User: The target is a long-chain fatty acid--CoA ligase from Halobacteriales.

Target sequence: MMNVGGENVYPAEVESLLSAHPSVRDVCVISLPHSIKGAAPVALVIADETSEEEIKQFALNNGPAYAHPRRVLFVPTLPLSGTGKIDRLAAKDIALQHFPDPL

Starting nanobody, numbered sequentially rather than by an antibody scheme: EVQLVESGGGLVQPGGSLRLSCAASGGTSSRNVMGWFRQAPGKEREFVAAIVMDSGFAAYADSVKGRFTISADNSKNTAYLQMNSLKPEDTAVYYCAKRDFGEPLDWGQGTLVTVSS

Structure prediction before any mutation:
């Protein structure tokens, strides 16, 4: 759970929303710092041909605005833990390397 | 191999209703998404609706919101698209699609829907 400008956002719910996008094969949602909101969702996405803007607009059209991913990072694979599950700490580290400053 | 069996198309007057069905067989993941695209003559295939089968989350194109409803029966691996208040611009071939998470989309053969007086 993250708090985005006073609203509670659950990564799993954002992941379910984005999974409905026709070009999204798999997704992991993590929180990054946001200079105004405190935190904001960021999505790491394995996708067919699409754009960050199309995915952000899909989320805005199909869910609450405060929960939409502020950034979308396209990746060839999602990081996995030793148990084979998505490693959210590694995913957050990858996202921070691409977005090192608060959103 | 995923196979998709589609049904429910046809000819209907404006304002009428149709219900499309898509039954999936094959595939190995309980985590999957089913949905519909449509393609009118001379146009590109466009997204209509999708449902995340395990969570029940449904998404719609703006052009069909409030008129179309997607639903699922997980015990039958089947999705349904209820199309109400049909308009001539809804005339298209409707393609069922399914994705197991991490995989490309699989496509049905398509079902013609014609909305005409």

All structures and binding changes here are computed predictions, unconfirmed by measurement.

Consider A50G in the binder's CDR2, where Ala50 rests against target Ala20. Does it raise, lower, or preserve binding?

Expert: It sharply lowers predicted binding, and the variant cannot be placed reliably on the target. Glycine removes a methyl group and frees the backbone, so it may cost both a snug contact and local rigidity.

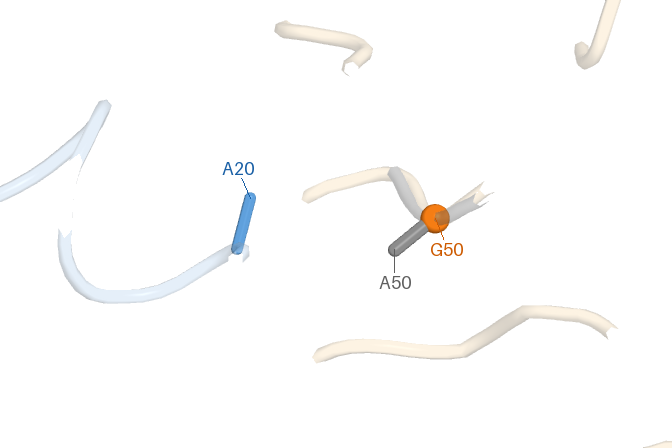
A50G laid onto the earlier pose near target Ala20, with the old side chain gray, the new one orange and target residues blue. The close-ups each come from a single predicted structure, whose polar contacts are dashed; the text goes by what most predictions agree on, which may be fewer bonds.

User: In CDR3, Pro104 lies against target Arg25. Evaluate the effect of P104T on affinity.

Expert: Predicted affinity decreases greatly, and no dependable complex emerges. A branched threonine may favor a different loop shape, though there are no contacts to check that against.

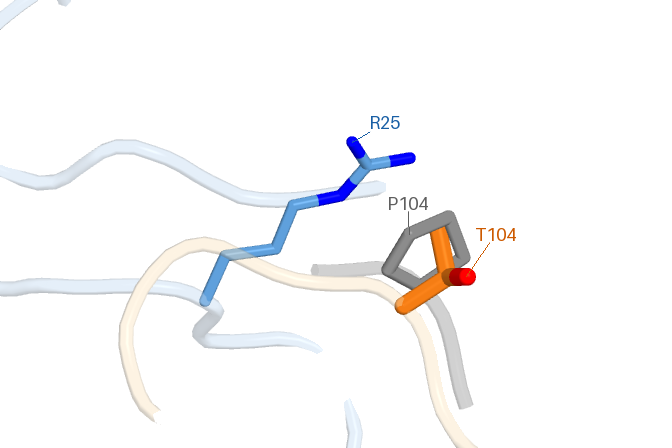
P104T beside target Arg25.

User: This step pairs S55T with P104G. Binder Ser55 hydrogen-bonds to target Ser16, and Pro104 meets target Arg25. If built, would the variant beat the best design so far?

Expert: Probably not; it is predicted to fall far short, with its position on the target uncertain. Threonine could crowd the hydrogen bond or glycine could loosen CDR3, but their effects cannot be separated here.

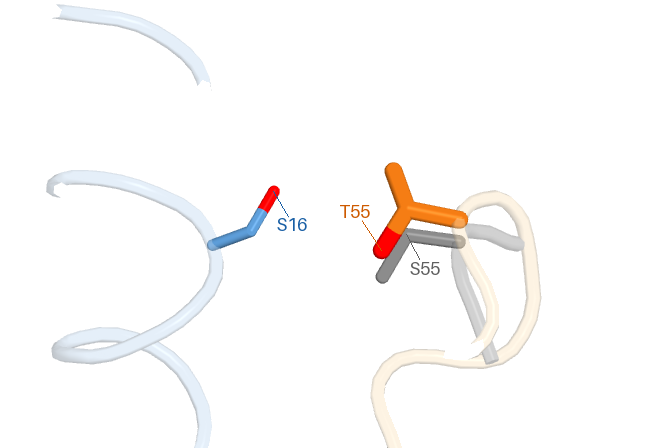
S55T beside target Ser16.

User: Val33 in CDR1 contacts target Ser19. Is the V33I variant going to bind worse?

Expert: Yes, much worse by prediction, with no trustworthy binding arrangement. Isoleucine adds just one carbon, which suggests little spare room beside this target helix.

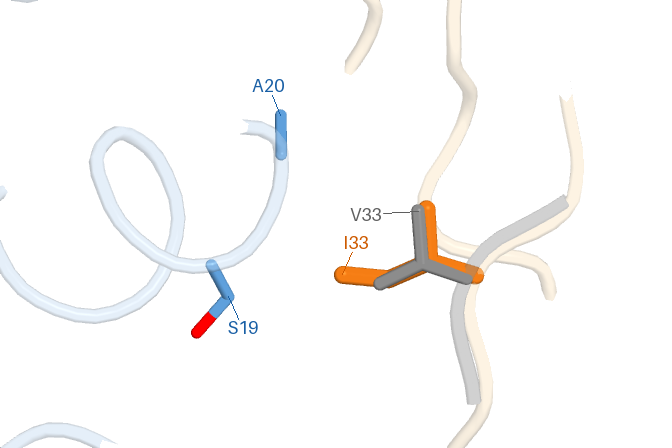
V33I laid onto the earlier pose near target Ser19 and Ala20.

User: Consider A59Q with G102D. Binder Ala59 sits against target Phe58 and Asn62, while Gly102 shares a backbone hydrogen bond with target Arg25. Does the pair raise, lower, or preserve binding?

Expert: It lowers computed binding greatly and leaves the interface unresolved. Glutamine may be too long for its niche, or aspartate may distort the CDR3 backbone; neither can be singled out.

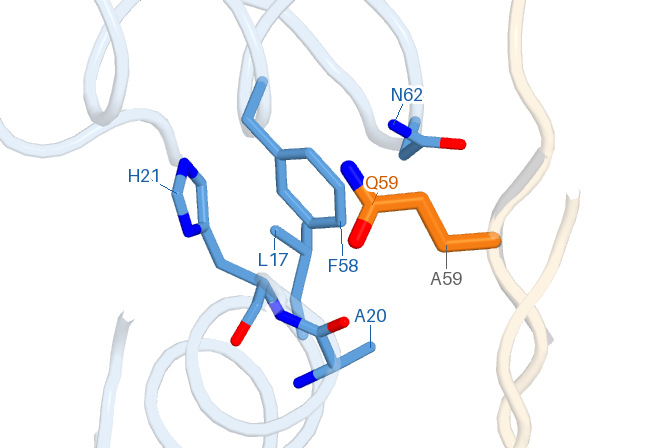
A59Q laid onto the earlier pose among target Leu17, Ala20, His21, Phe58 and Asn62.

User: Binder Phe57 covers target Ser16, Leu17, Ala20 and Asn62, and binder Phe101 touches target Ser19. Evaluate the effect of F57S plus F101Y on affinity.

Expert: Modelled affinity decreases steeply, without a reliable pose. Losing the broad ring at 57 is a plausible cause, although the added hydroxyl at 101 could contribute.

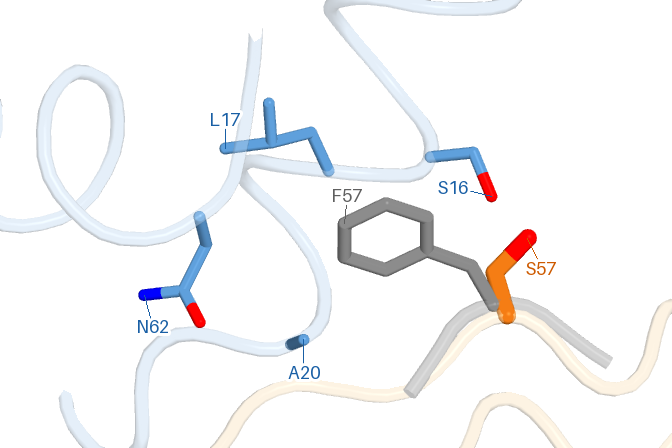
F57S laid onto the earlier pose near target Ser16, Leu17, Ala20 and Asn62.

User: F101W alone enlarges the ring that touches target Ser19. Would that variant beat the best design so far?

Expert: Probably not; its expected binding falls far short, and its placement is unclear. The bulkier indole may be awkward to accommodate. The starting design remains the best so far.

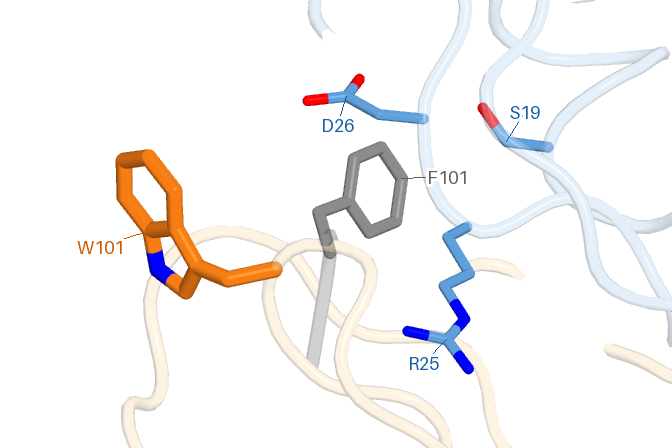
F101W laid onto the earlier pose near target Ser19, Arg25 and Asp26.

User: Leu105 in CDR3 only grazes target Pro22. Is the L105Y variant going to bind worse?

Expert: No, it is predicted to bind better, and L105Y is carried forward. Tyr105 settles against Pro22, probably because a flat aromatic face suits the proline ring. Binder Arg99 also trades a hydrogen bond to the backbone of target Pro22 for one to that of Arg25.

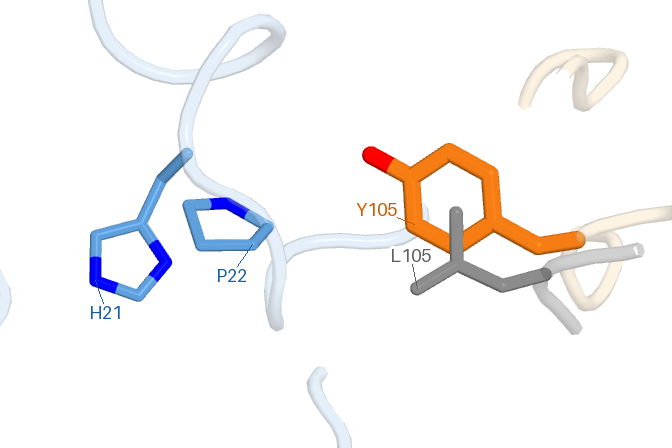
L105Y beside target His21 and Pro22.

User: Consider S55V with R99E. Binder Ser55 hydrogen-bonds to target Ser16; Arg99 now bonds to the target backbone at Ser19, Val24 and Arg25, and leans on Arg25. Is binding raised, lowered, or preserved?

Expert: Predicted binding is greatly lowered, and no credible pose remains. Valine lacks serine's hydroxyl, and glutamate cannot donate hydrogen bonds to backbone carbonyls as arginine does. Either loss could be responsible.

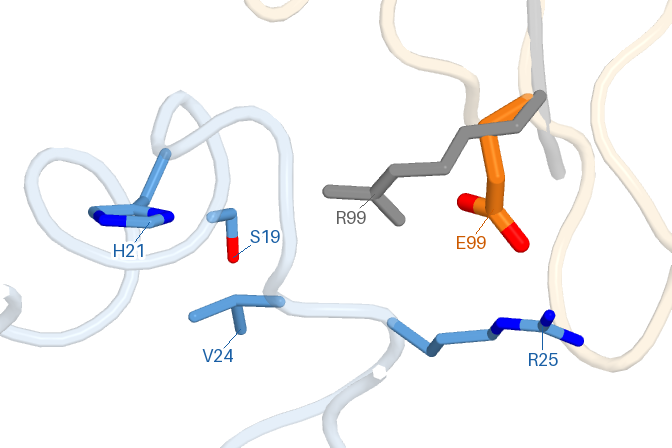
R99E laid onto the earlier pose near target Ser19, His21, Val24 and Arg25.

User: Evaluate the effect on affinity of R99A alone, which shortens the side chain holding that stretch of target backbone.

Expert: Computed affinity decreases drastically, again with no settled complex. This step isolates Arg99 without introducing a negative charge, suggesting that its long reach and hydrogen bonds anchor the interface.

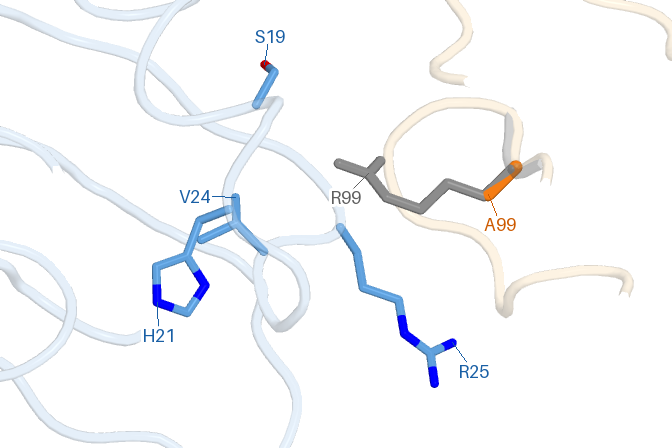
R99A laid onto the earlier pose near target Ser19, His21, Val24 and Arg25.

User: Binder Glu103 just brushes target Arg25, and Tyr105 rests on target Pro22. Would a variant with E103D and Y105W beat the best design so far?

Expert: Most likely, yes; predicted binding improves, and both replacements are kept. Trp105 lies on Pro22 and hydrogen-bonds to its backbone, while Asp103 still hardly reaches Arg25. Binder Arg99 shifts a hydrogen bond from the target backbone at Arg25 to His21, and binder Val52 loses target Ser16. The indole, offering both a broad face and an NH donor, may explain the gain, but the replacements are not tested separately.

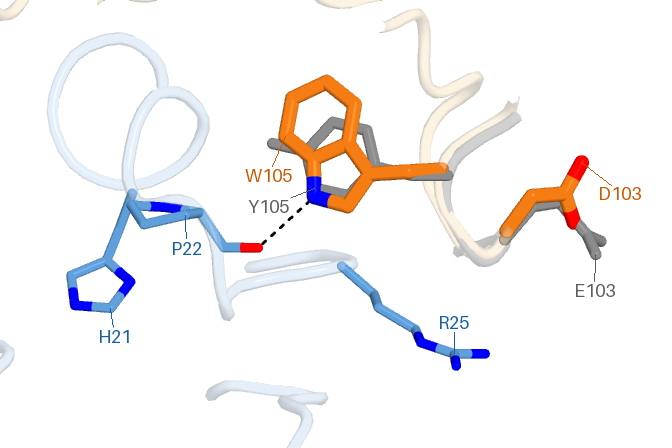
Y105W and E103D with target His21, Pro22 and Arg25.

User: Binder Ala59 still contacts target Phe58 and Asn62. Is the A59S variant going to bind worse?

Expert: Yes, worse in the prediction. Ser59 keeps Phe58, touches target Ala20 and hydrogen-bonds to its backbone. However, binder Ala50 loses Ala20, Phe57 loses target Ser16, and the backbone of binder Tyr60 no longer bonds to Asn62. Accommodating the hydroxyl seems to cost more than its bond returns.

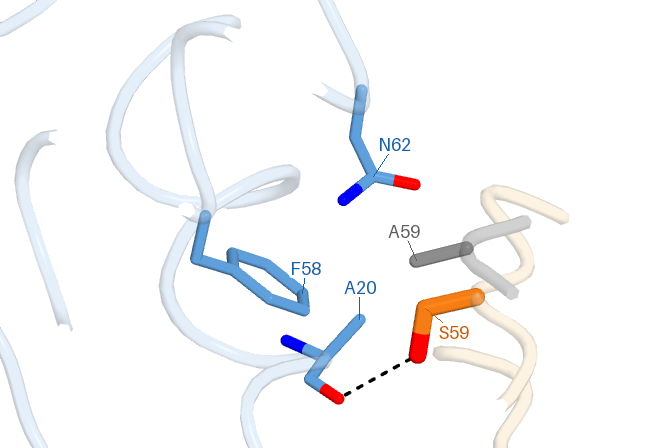
A59S with target Ala20, Phe58 and Asn62.

User: Consider F57D with W105F. Phe57 spans target Ser16, Leu17, Ala20 and Asn62, while Trp105 covers and bonds to target Pro22. Does this raise, lower, or preserve binding?

Expert: It lowers modelled binding by a wide margin. Asp57 offers only a hydrogen bond to Ser16, and Phe105 touches Pro22 without bonding to it. Binder Val52 loses target Ser19 and Ala20, though binder Val33 regains Ser19. Both the lost ring and the missing indole donor could matter.

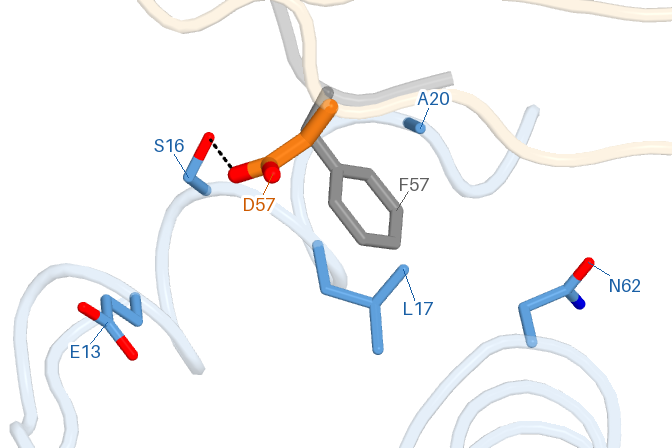
F57D with target Glu13, Ser16, Leu17, Ala20 and Asn62.

User: Binder Val52 sits against target Ser19 and Ala20, and Phe101 against Ser19. Evaluate the effect of V52L plus F101W on affinity.

Expert: Predicted affinity decreases. Leu52 contacts target Ser16 and Ala20, while Trp101 touches target Glu15 and Ser19 and hydrogen-bonds to the latter. Yet binder Ala50 loses Ala20, Ser55 its bond to Ser16, and Arg99 its bond to the target's His21 backbone. The added bulk may displace these neighbors, consistent with F101W also faring poorly alone.

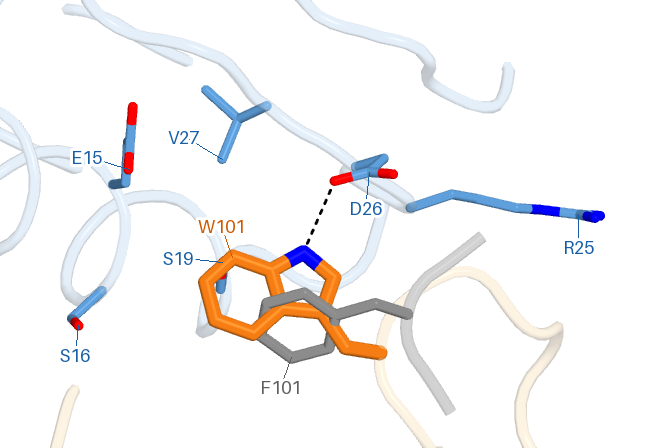
F101W with target Glu15, Ser16, Ser19, Arg25, Asp26 and Val27.

User: Gly102 bonds backbone to backbone with target Arg25. Assuming G102D were built alone, would it beat the best design so far?

Expert: Probably not; it is expected to fall far short. Asp102 keeps the backbone bond and adds a salt bridge to Arg25, so the contacts do not explain the result. Backbone strain or the cost of stripping water from the carboxylate might.

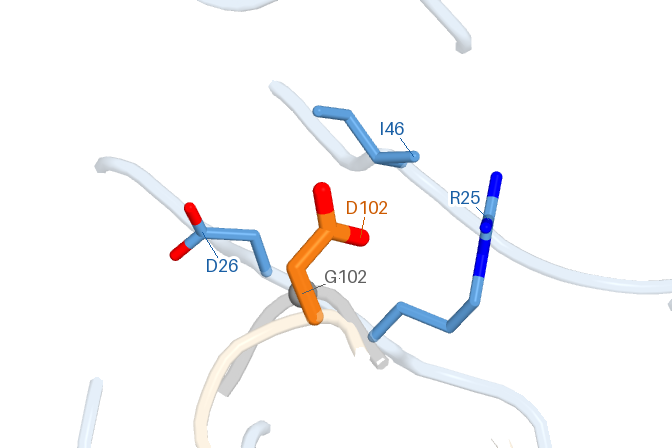
G102D with target Arg25, Asp26 and Ile46.

User: F57Y adds a hydroxyl to the ring covering target Ser16, Leu17, Ala20 and Asn62. Is this variant going to bind worse?

Expert: No, about equally by prediction, so Phe57 stays. Tyr57 keeps Ser16 and Leu17 and hydrogen-bonds to the Asn62 backbone, perhaps offsetting its lost packing against Ala20 and Asn62.

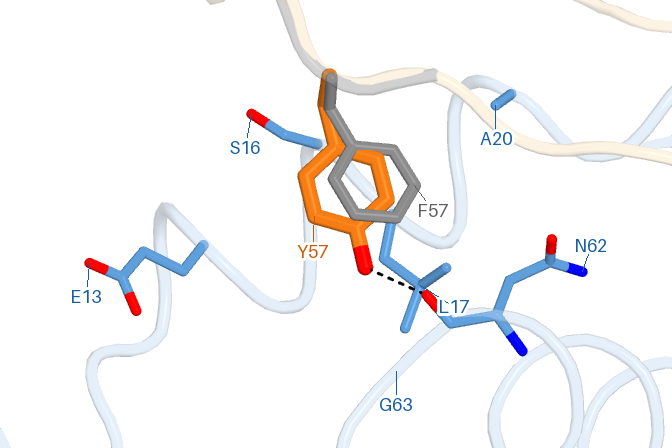
F57Y with target Glu13, Ser16, Leu17, Ala20, Asn62 and Gly63.

User: Consider D103G with P104G. Asp103 skims target Arg25, and Pro104 presses against it. Does the pair raise, lower, or preserve binding?

Expert: It roughly preserves predicted binding and is not carried forward. Both glycines make only glancing contact with Arg25, and Arg99 loses its bond to the target's His21 backbone. Proline's contact thus seems dispensable here; the earlier losses involving 104 may reflect threonine's shape, the accompanying S55T or a weaker starting interface.

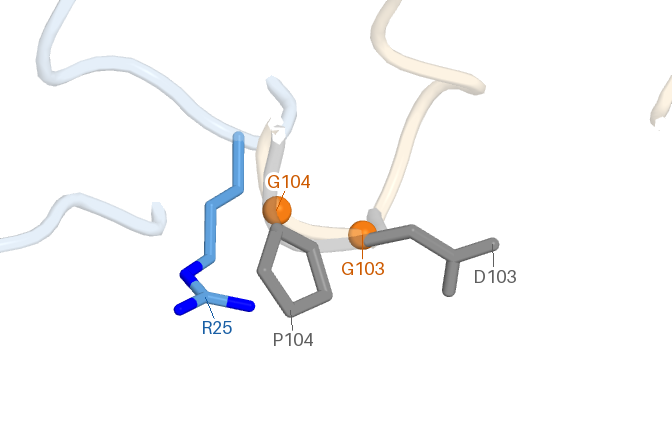
P104G and D103G beside target Arg25.

User: Binder Val52 contacts target Ser19 and Ala20. Evaluate the effect of V52N on affinity.

Expert: Computed affinity decreases markedly. Asn52 gives up both contacts and touches only target Ser16. A polar amide is probably a poor partner for the methyl group of Ala20.

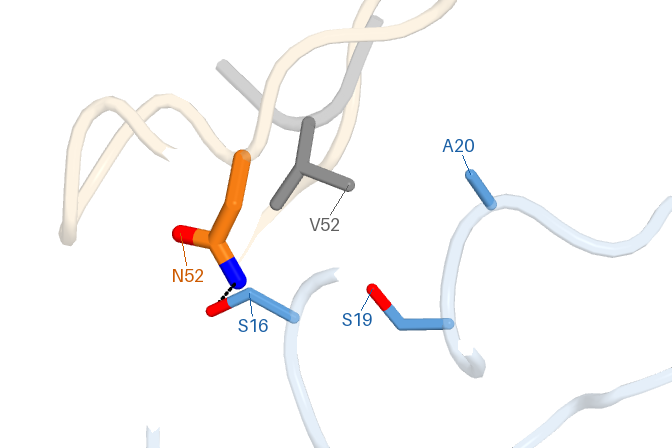
V52N with target Ser16, Ser19 and Ala20.

User: Which design is best overall?

Expert: The one from the E103D and Y105W step. It differs from the start by E103D and L105W, is predicted to bind far better, and has a confidently modelled interface.

Its sequence: EVQLVESGGGLVQPGGSLRLSCAASGGTSSRNVMGWFRQAPGKEREFVAAIVMDSGFAAYADSVKGRFTISADNSKNTAYLQMNSLKPEDTAVYYCAKRDFGDPWDWGQGTLVTVSS

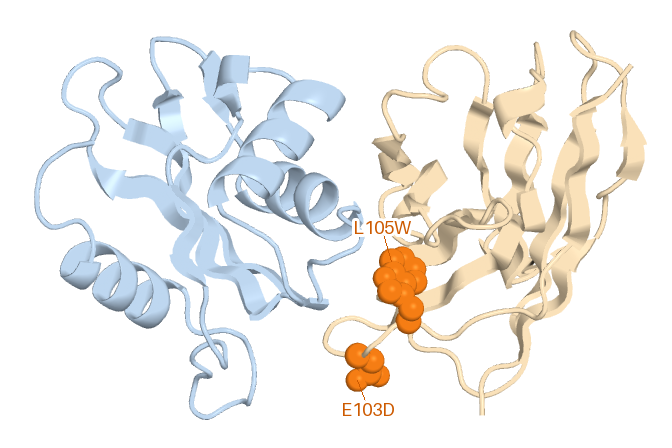
The whole final complex, with the target pale blue, the binder pale orange and side chains that differ from the start as orange spheres.

User: What does this target want from a binder?

Expert: In CDR3, the predictions favor arginine at 99, donating hydrogen bonds to the target backbone around Ser19 to Val24, and an aromatic residue at 105 over target Pro22. Tryptophan does best there, in company with Asp103. They also favor keeping Phe101 and Gly102, while 103 and 104 tolerate a pair of glycines in the Trp105 design.

Against the target's helices, they favor phenylalanine or tyrosine at binder position 57, alongside the compact, nonpolar Ala50, Val52 and Ala59. Ser55 supplies a hydrogen bond, though it is never changed alone. Framework residues Phe37, Phe47, Tyr60 and Lys65 also contact the target but are untested.

The predictions argue against extra bulk at 33 or 101, glycine at 50, threonine at 104, polar replacements at 52 or 59, and losing Arg99 or, probably, the ring at 57. Even an added hydrogen bond or salt bridge can accompany weaker predicted binding, so they favor additions that leave the close nonpolar fit largely intact.